Student: My starting design is a nanobody with this sequence: DVQLVESGGGLVQAGGSLRVSCAASGRTDSIKAMGWFRQAPGKEREFVAAIITNNDFTYYADSVKGRFTISRDSAKNTVYLQMNSLKPEDTAVYYCAADPKNPGIIQESPEDYNYWGQGTQVTVSS

Its target is a bacterial 4Fe-4S ferredoxin-type domain-containing protein: MAESLNKEKARRAASHPDRPGDRCRAEPGAFRPVVNRNRCEAKGDCVEVCPYQVFEVARIESADFEALSLRGKLKVLVHGRKTAYTPNAAQCQACGLCVVACPEKAIALVPAPAPG

Predicted structure:
């Protein structure tokens, strides 16, 4: 089930003193979020705060699970074998809400790959 | 105010390895990301790698992925760039940079970094 935007949580993230809002990149495709799956606990705050629906919490794929540290594997198993994915990363506008909303500090914004 | 000092540059043969270091001093608690840039003669300064200081996310330019590794020792406020499988085209002055503004964001453009070291020369001979 796709989670809808949580407007209250998004508003709190927008006012967060560590939000990178003074460096917000408005253009879609300039940046994309990256998830550290060893830190991610699949809590879904990123889904709840992203106005562009970049994120999805879903069952971890085998290759991603194999890439985890031993502790990361145990963490994912305890949290229902789920992690955050970014299927709509192209829609990211670098607002920084996901960075500050994640309680595990699992998300960073990186430059998007150049097209072709 | 933050001061950055690079060290570890030198001359190395192609295929070799070298580690450069960047020690930060001063208001180091203000630093949100640290990175490495390089500038070859006649070229613009280009991004090499960066690390976010609060969670150690790393990001690399495509030209160095798989060959270079950025790491950080938070106790020493020092960032390292381990350069393996070096090629003559890696020859450049390597600059350390620090971004005090953008928590959780990796920036590739030099204008987004406020603090810079003086650089350390890396020369890769064929």
């Amino acid at each position: 089930m796709a989670e809808s935007l949580n407007k209250e949580k998004a508003r709190r993230a927008a006012s967060h003193p560590d939000r990178p809002g003074d460096r917000c990149r408005a253009e879609p495709g300039a940046f994309r979020p990256v998830v550290n799956r060893n830190r991610c606990e699949a809590k879904g705050d990123c889904v709840e705060v992203c106005p562009y629906q970049v994120f999805e919490v879903a069952r971890i794929e085998s290759a991603d699970f194999e890439a985890l540290s031993l502790r990361g594997k145990l963490k994912v198993l305890v949290h229902g074998r789920k992690t955050a994915y970014t299927p709509n990363a192209a829609q990211c506008q670098a607002c920084g809400l996901c960075v500050v909303a994640c309680p595990e500090k699992a998300i960073a914004l990186v430059p998007a790959p150049a097209p072709g | 105010d933050v001061q950055l000092v690079e060290s570890g540059g030198g001359l190395v043969q192609a295929g070799g390895s070298l580690r450069v270091s960047c020690a930060a001093s001063g208001r180091t608690d203000s630093i949100k990301a640290m990175g490495w840039f390089r500038q070859a003669p006649g070229k613009e300064r280009e991004f090499v790698a960066a690390i976010i200081t609060n969670n150690d996310f790393t990001y690399y330019a495509d030209s160095v992925k798989g060959r270079f590794t950025i790491s950080r020792d938070s106790a020493k406020n020092t960032v390292y760039l381990q350069m393996n499988s070096l090629k003559p085209e890696d020859t450049a002055v390597y600059y350390c940079a620090a971004d005090p503004k953008n928590p959780g964001i990796i920036q590739e453009s030099p204008e987004d970094y406020n603090y810079w070291g003086q650089g350390t020369q890396v020369t890769v001979s064929s």

How does the nanobody sit on it?

Tutor: All the structures and binding outcomes here are computed, not measured. Residues are numbered sequentially along each chain, without an antibody scheme.

The binder uses CDR2 and CDR3. In CDR2, N55 hydrogen-bonds to the backbone of target K105, and F57 lies against target V34, V35, N36, A106, I107 and A108. Binder Y59 rests on target V110 and P111 and hydrogen-bonds to the P111 backbone.

In CDR3, G104 and I106 form main-chain hydrogen bonds with L109, in a target strand. Binder P103 meets target D18 and P20, binder I105 meets target P20, F31 and L109, and binder I106 covers target V110 and P111. Binder E108 also touches that proline, while binder K101 sits near the similarly charged target R23.

Student: I only have budget for variants that improve binding. Does the binder with F57->G, K101->N, N102->I and D112->S qualify?

Tutor: It doesn't; predicted binding goes down. Glycine removes the ring that covers the target patch around V34 and A108. Replacing K101 removes a positive charge near target R23, while binder N102 and D112 have no consistent contacts to lose. The variant has no reliable placement, so the missing ring is a plausible cause that can't be separated from the other mutations.

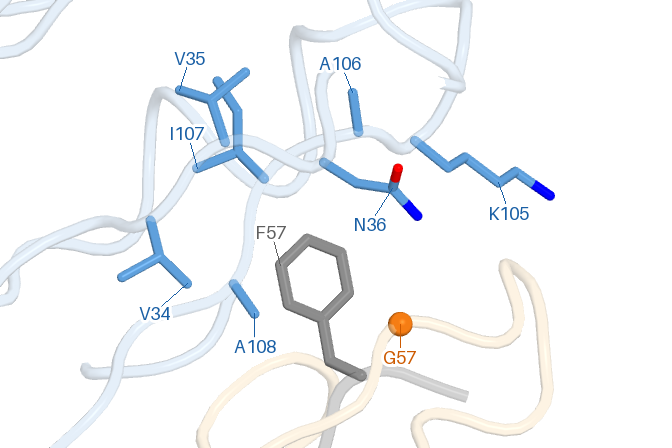
Binder F57->G near target V34, N36 and A108, with the old side chain gray, the new one orange and target residues blue. These views use one predicted model apiece and draw its polar contacts as dashes; the discussion ignores those that don't recur across predictions.

Student: Would you expect N54->E to help this binder engage the target?

Tutor: No, predicted engagement is about the same. In CDR2, N54 only grazes target R39 and K105. Glutamate lies against K105 and forms a salt bridge with it. The charges suit each other, but the cost of shedding water may cancel the attraction. The starting design remains our baseline.

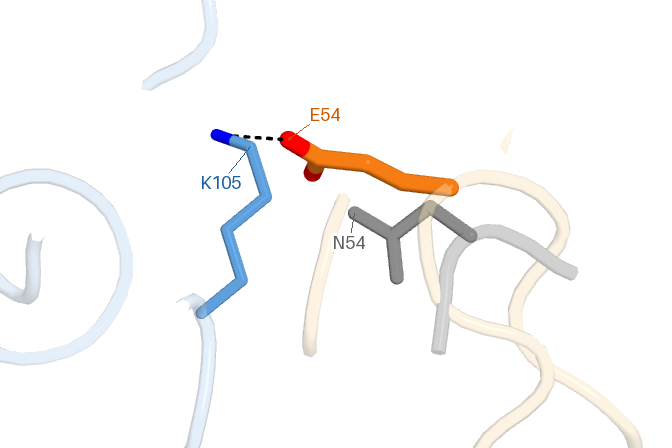
Binder N54->E beside target K105.

Student: Rank Q107->D against the baseline: which binds the target more strongly?

Tutor: The baseline is predicted to, so it stays. In CDR3, Q107 brushes target F31, and with aspartate the binder's position becomes uncertain. A short, charged side chain is probably a poor neighbour for that aromatic ring.

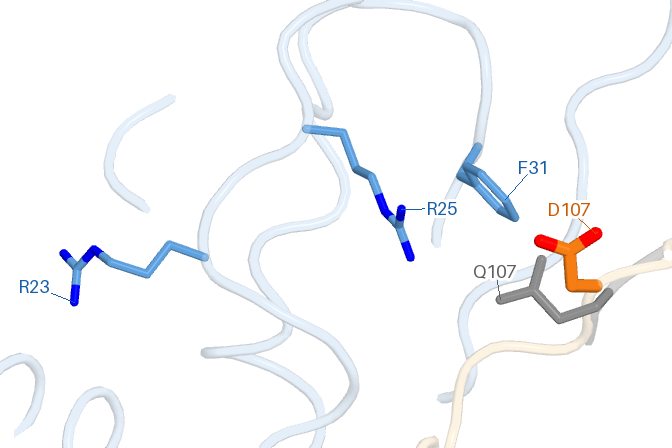
Binder Q107->D with target R23, R25 and F31.

Student: Up, down, or flat: binding after F57->W?

Tutor: Down, in the prediction. Phenylalanine lies across the target strands carrying V34 and A108, whereas the tryptophan variant has no dependable pose. Both side chains are aromatic, so the larger ring may simply fit this patch badly.

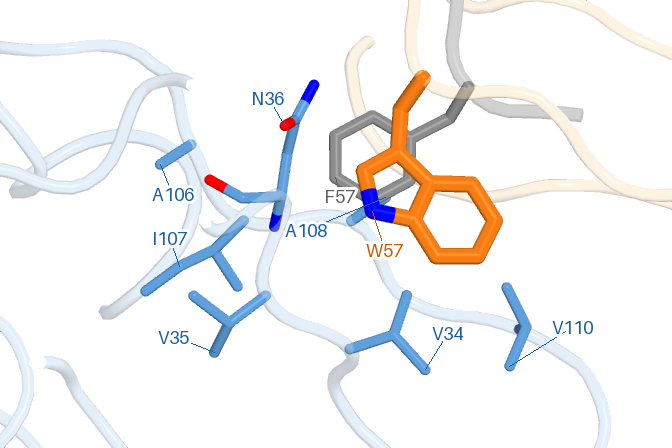
Binder F57->W with target V34, N36, A108 and V110.

Student: Does the Q107->M variant hold on to the target more tightly?

Tutor: Seemingly yes, as modelled. Where glutamine only skims target F31, methionine settles against both F31 and C24. A flexible, nonpolar side chain appears to suit this hydrophobic spot, which also fits the loss with aspartate. Q107->M joins the baseline.

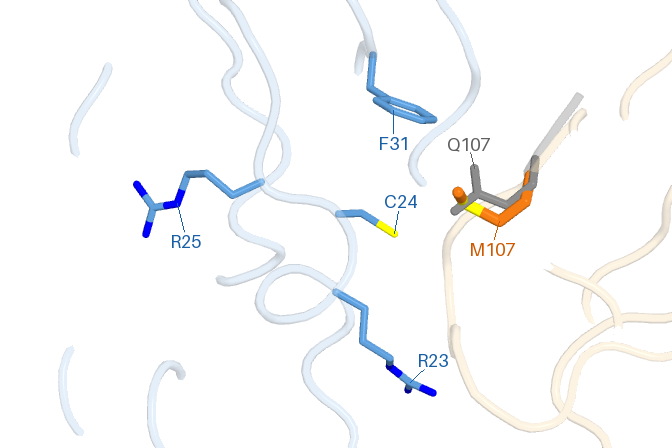
Binder Q107->M with target R23, C24, R25 and F31.

Student: Is F57->N worth a place in my budget for improved binders?

Tutor: It isn't; predicted binding falls sharply. In this baseline, F57 rests on target V34, A108 and V110. With asparagine, no convincing complex emerges. A small polar amide is probably a poor cover for those nonpolar side chains.

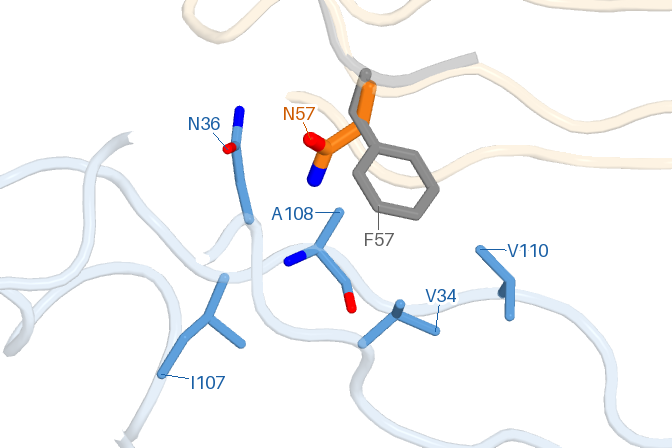
Binder F57->N laid onto the earlier design's pose, near target V34, A108 and V110.

Student: Would you expect Y59->D, P103->I, G104->L and E108->N together to help engagement?

Tutor: No, they are expected to hinder it severely. All four positions touch the target in the baseline: Y59 at target V110 and P111, P103 at D18 and P20, G104 at the L109 backbone, and E108 at P111. The variant can't be placed reliably. Aspartate removes an aromatic surface, and leucine may crowd the backbone pairing that glycine allows, but neither can be singled out.

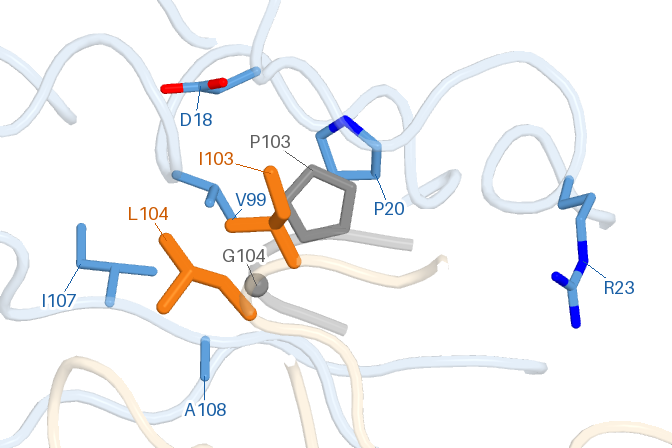
Binder G104->L and P103->I with target D18, P20, R23, V99 and I107.

Student: Rank F57->G alone against the baseline: which binds more strongly?

Tutor: The baseline, by a wide predicted margin. Glycine has no side chain to replace the ring on target V34, A108 and V110, and the pose becomes uncertain. Lost nonpolar contact is a likely reason, perhaps along with a looser CDR2 backbone.

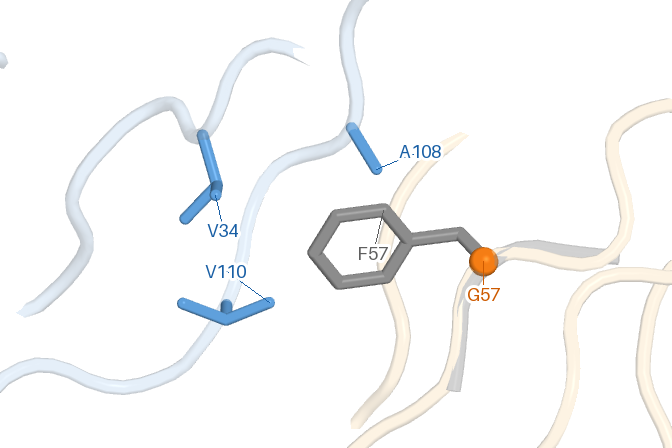
Binder F57->G laid onto the earlier design's pose, with target V34, A108 and V110.

Student: Up, down, or flat: binding after N55->S, F57->I, P100->L and E108->G?

Tutor: Flat, as computed. Serine gives up the hydrogen bond from N55 to the target K105 backbone, and glycine keeps only a glancing contact with target P111. Isoleucine at 57 retains target V34 and A108 and trades V110 for N36 and I107. Binder position 100 has no regular contact either way. Gains and losses could be cancelling, and none of these mutations is carried forward from this variant.

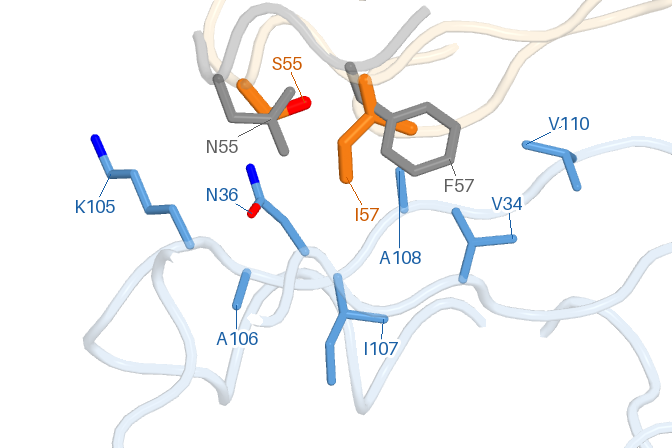
Binder F57->I and N55->S with target V34, N36, K105, I107 and A108.

Student: Does the I105->L variant hold on more tightly?

Tutor: Seemingly not; its modelled grip loosens. In CDR3, I105 nestles among target P20, C24, F31 and L109. Leucine keeps all but C24, and binder P103 also loses contact with target P20. The two side chains are equally large and similarly hydrophobic, so the position of the branch seems to matter.

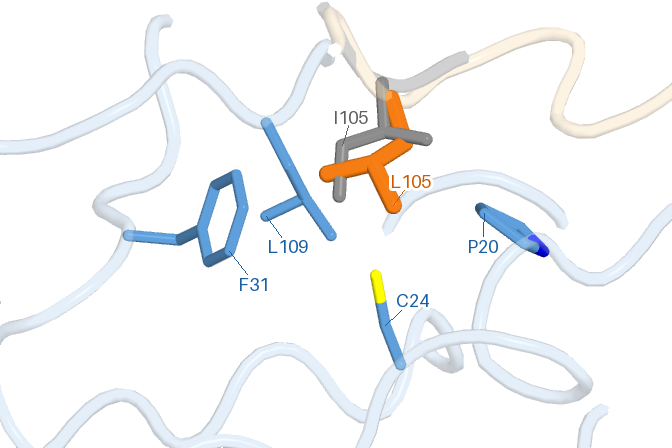
Binder I105->L among target P20, C24, F31 and L109.

Student: My budget still covers only improvements. Does F57->I alone qualify?

Tutor: It qualifies; predicted binding goes up greatly. The contacts at 57 shift from target V34, A108 and V110 to V34, N36, I107 and A108. Binder I52 now reaches target A108, and binder N55 gains a backbone hydrogen bond with target N36. In exchange, binder Y59 loses its hydrogen bond to target P111, P103 leaves target P20, and I106 leaves target V110.

A compact, branched hydrophobe may let CDR2 seat better. The result also suggests that its three earlier companion mutations collectively offset its benefit. The baseline now carries F57->I and Q107->M.

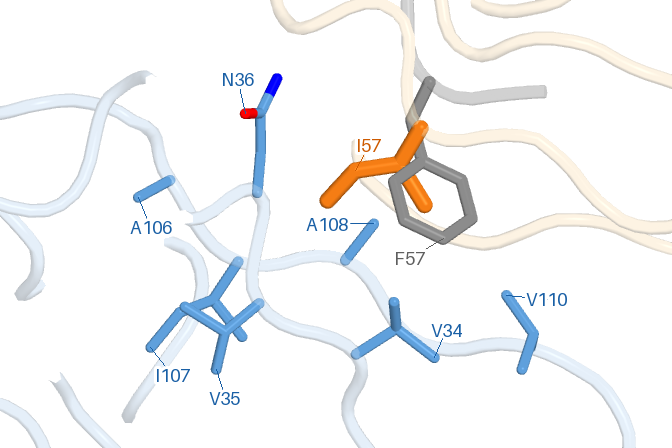
Binder F57->I with target V34, N36, I107, A108 and V110.

Student: Would you expect K101->Q to help this binder engage the target?

Tutor: No, the prediction is much weaker engagement. K101 has no persistent target contact in this baseline, yet the glutamine variant lacks a trustworthy pose. The contacts don't explain this. Lysine might support the shape of CDR3, but that is a guess.

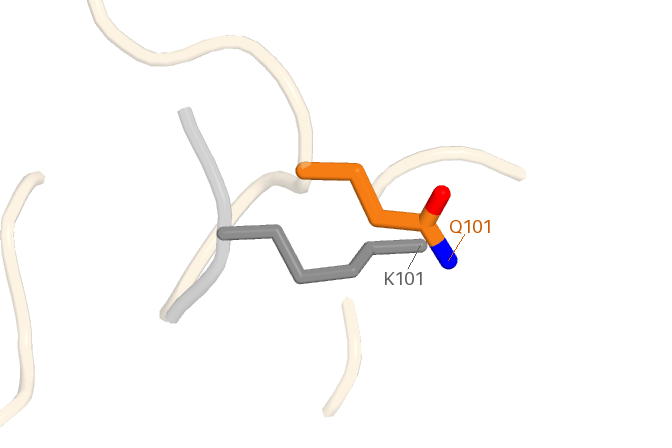
Binder K101->Q laid onto the earlier design's pose, with no target residue close enough to draw.

Student: Rank M34->I, N54->E, E108->P and E111->K together against the baseline: which binds more strongly?

Tutor: The variant is predicted to be stronger. In place of the faint contacts of N54, E54 makes a backbone hydrogen bond with target R39 and leans on target K105. Proline at 108 keeps the contact with target P111 and adds F31, perhaps stiffening CDR3 too. Binder positions 34, in CDR1, and 111, in CDR3, make no lasting contact before or after.

N54->E alone is neutral in the starting design, so proline is a tempting explanation, but nothing isolates it. All four mutations enter the baseline.

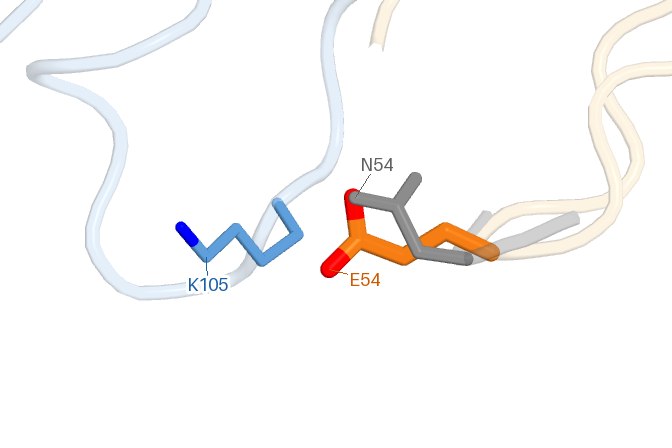
Binder N54->E next to target K105.

Student: Up, down, or flat: binding after I106->Q?

Tutor: Far down, by prediction. Binder I106 pairs its backbone with target L109 and rests its side chain on target P111. Glutamine merely brushes L109, V110 and P111. Binder P103 also loses target D18, and binder P108 loses target F31. The nonpolar side chain probably helps hold this whole stretch of CDR3 against the target.

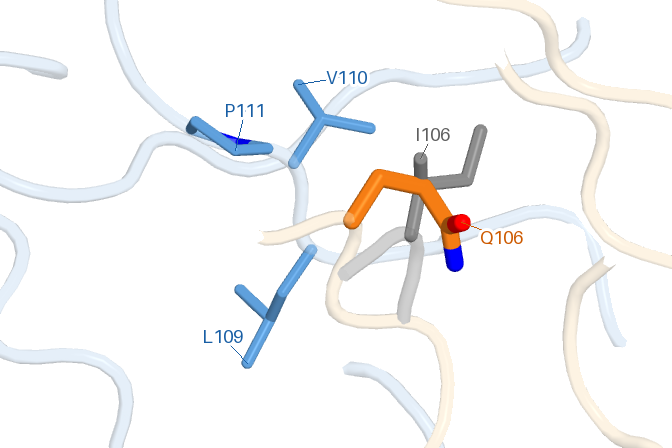
Binder I106->Q with target L109, V110 and P111.

Student: Does the N102->G variant hold on to the target more tightly?

Tutor: Seemingly not; its computed grip weakens. Asparagine and glycine both make only marginal contact with target R23, so the local contacts explain little. Further along CDR3, however, I105 loses target P20. Glycine may give the loop too much freedom.

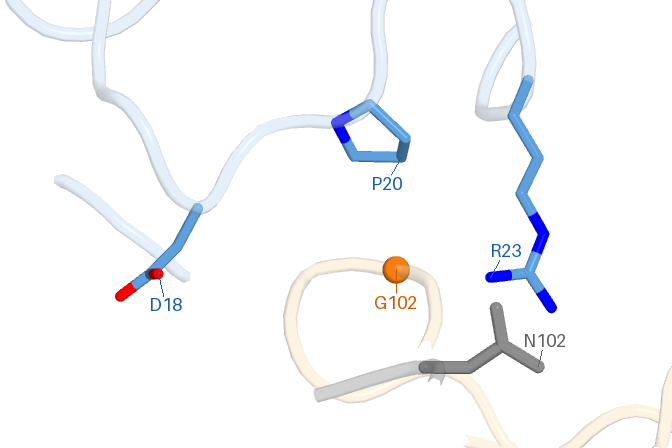
Binder N102->G near target D18, P20 and R23.

Student: Does the combination of T58->P, Y59->F, I105->W and P108->F qualify for my budget?

Tutor: It doesn't; predicted binding drops steeply, with no clear placement for the binder. In the baseline, T58 grazes target V110, Y59 covers target V110 and P111, and I105 and P108 both touch target F31. Proline could distort the CDR2 backbone, and two large rings could overcrowd the area around F31. The individual effects remain unknown.

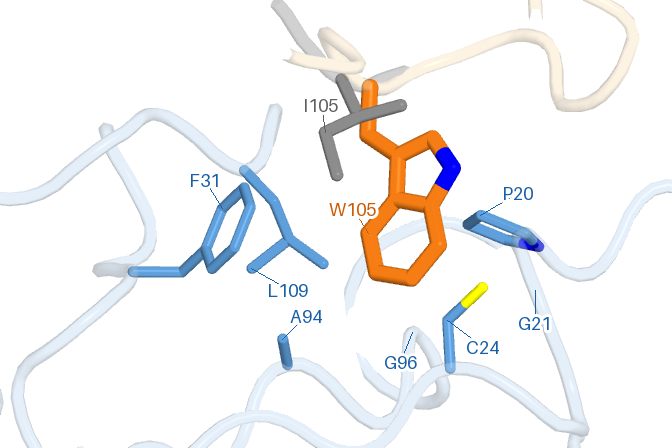
Binder I105->W with target P20, C24, F31 and L109.

Student: Would you expect E54->D, Y59->W, G104->D and I106->L to help engagement?

Tutor: No, they are predicted to hinder it greatly. They shorten the side chain on target K105, enlarge the ring on target V110 and P111, and alter both residues that pair with the target L109 backbone. No reliable pose shows the new contacts. Disturbed backbone pairing is plausible, since both variants that replace G104 fare badly, but each carries other mutations.

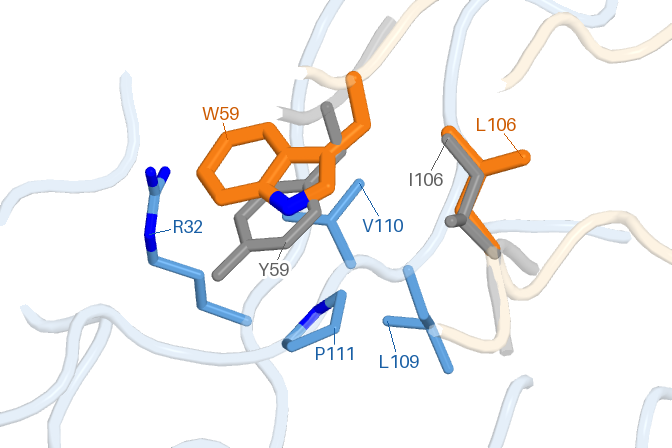
Binder Y59->W and I106->L with target R32, L109, V110 and P111.

Student: Rank I57->F against the baseline: which binds the target more strongly?

Tutor: The baseline is predicted to bind far more strongly. Phenylalanine keeps the contacts of isoleucine and adds target V35 and A106. Binder Y59 regains its hydrogen bond to target P111, and binder I106 regains target V110. However, the backbone hydrogen bond between binder N55 and target N36 disappears. Isoleucine thus wins in two backgrounds, suggesting that how CDR2 seats matters more than how widely this side chain reaches.

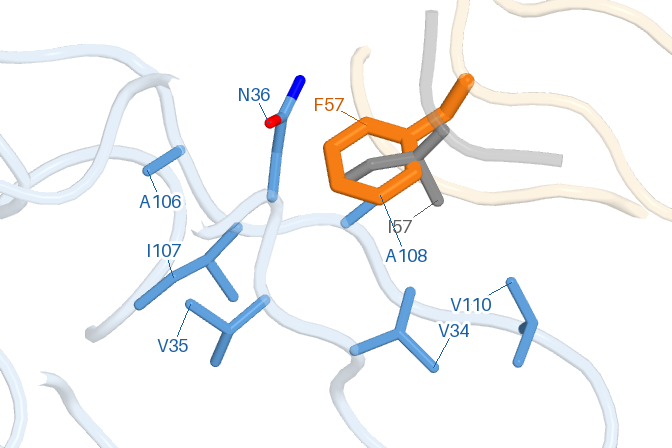
Binder I57->F with target V34, V35, N36, A106, I107 and A108.

Student: Which design comes out best overall?

Tutor: The one carrying M34->I, N54->E, F57->I, Q107->M, E108->P and E111->K. Its predicted binding is far better than the starting design's, and its interface is modelled with confidence. Its sequence is: DVQLVESGGGLVQAGGSLRVSCAASGRTDSIKAIGWFRQAPGKEREFVAAIITENDITYYADSVKGRFTISRDSAKNTVYLQMNSLKPEDTAVYYCAADPKNPGIIMPSPKDYNYWGQGTQVTVSS

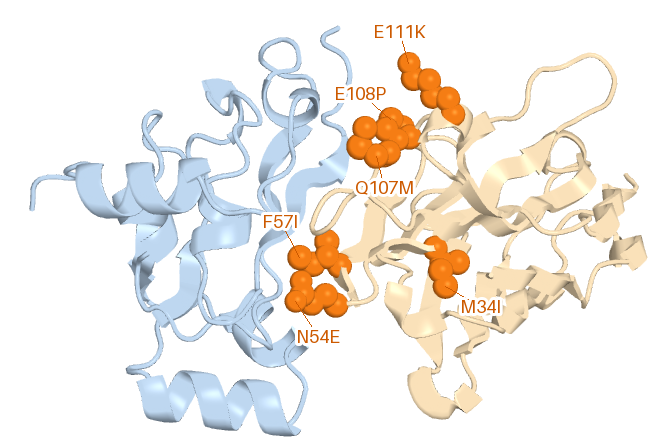
The whole final complex, with the target pale blue, the binder pale orange and side chains that differ from the start as orange spheres.

Student: What does this target want from a binder, then?

Tutor: The predictions favor a CDR3 that pairs its backbone with target L109 through G104 and I106, surrounded by well-fitted nonpolar side chains. They prefer isoleucine to leucine at binder position 105, isoleucine to glutamine at 106, and methionine to glutamine or aspartate at 107, beside target F31.

In CDR2, they favor a compact hydrophobe at 57, on target V34 and A108. Isoleucine does better than phenylalanine, while glycine, asparagine and tryptophan do worse. The best design also has N55 hydrogen-bonding to target N36 and K105, Y59 and P108 against target P111, and E54 beside target K105, though the evidence for these comes from contacts and combined mutations.

The predictions argue against putting polar groups on the hydrophobic patches or choosing larger rings just to touch more surface, and a new salt bridge need not bring a gain. They also favor keeping binder K101 and N102, whose replacements lower predicted binding even though those residues have little direct contact with the target.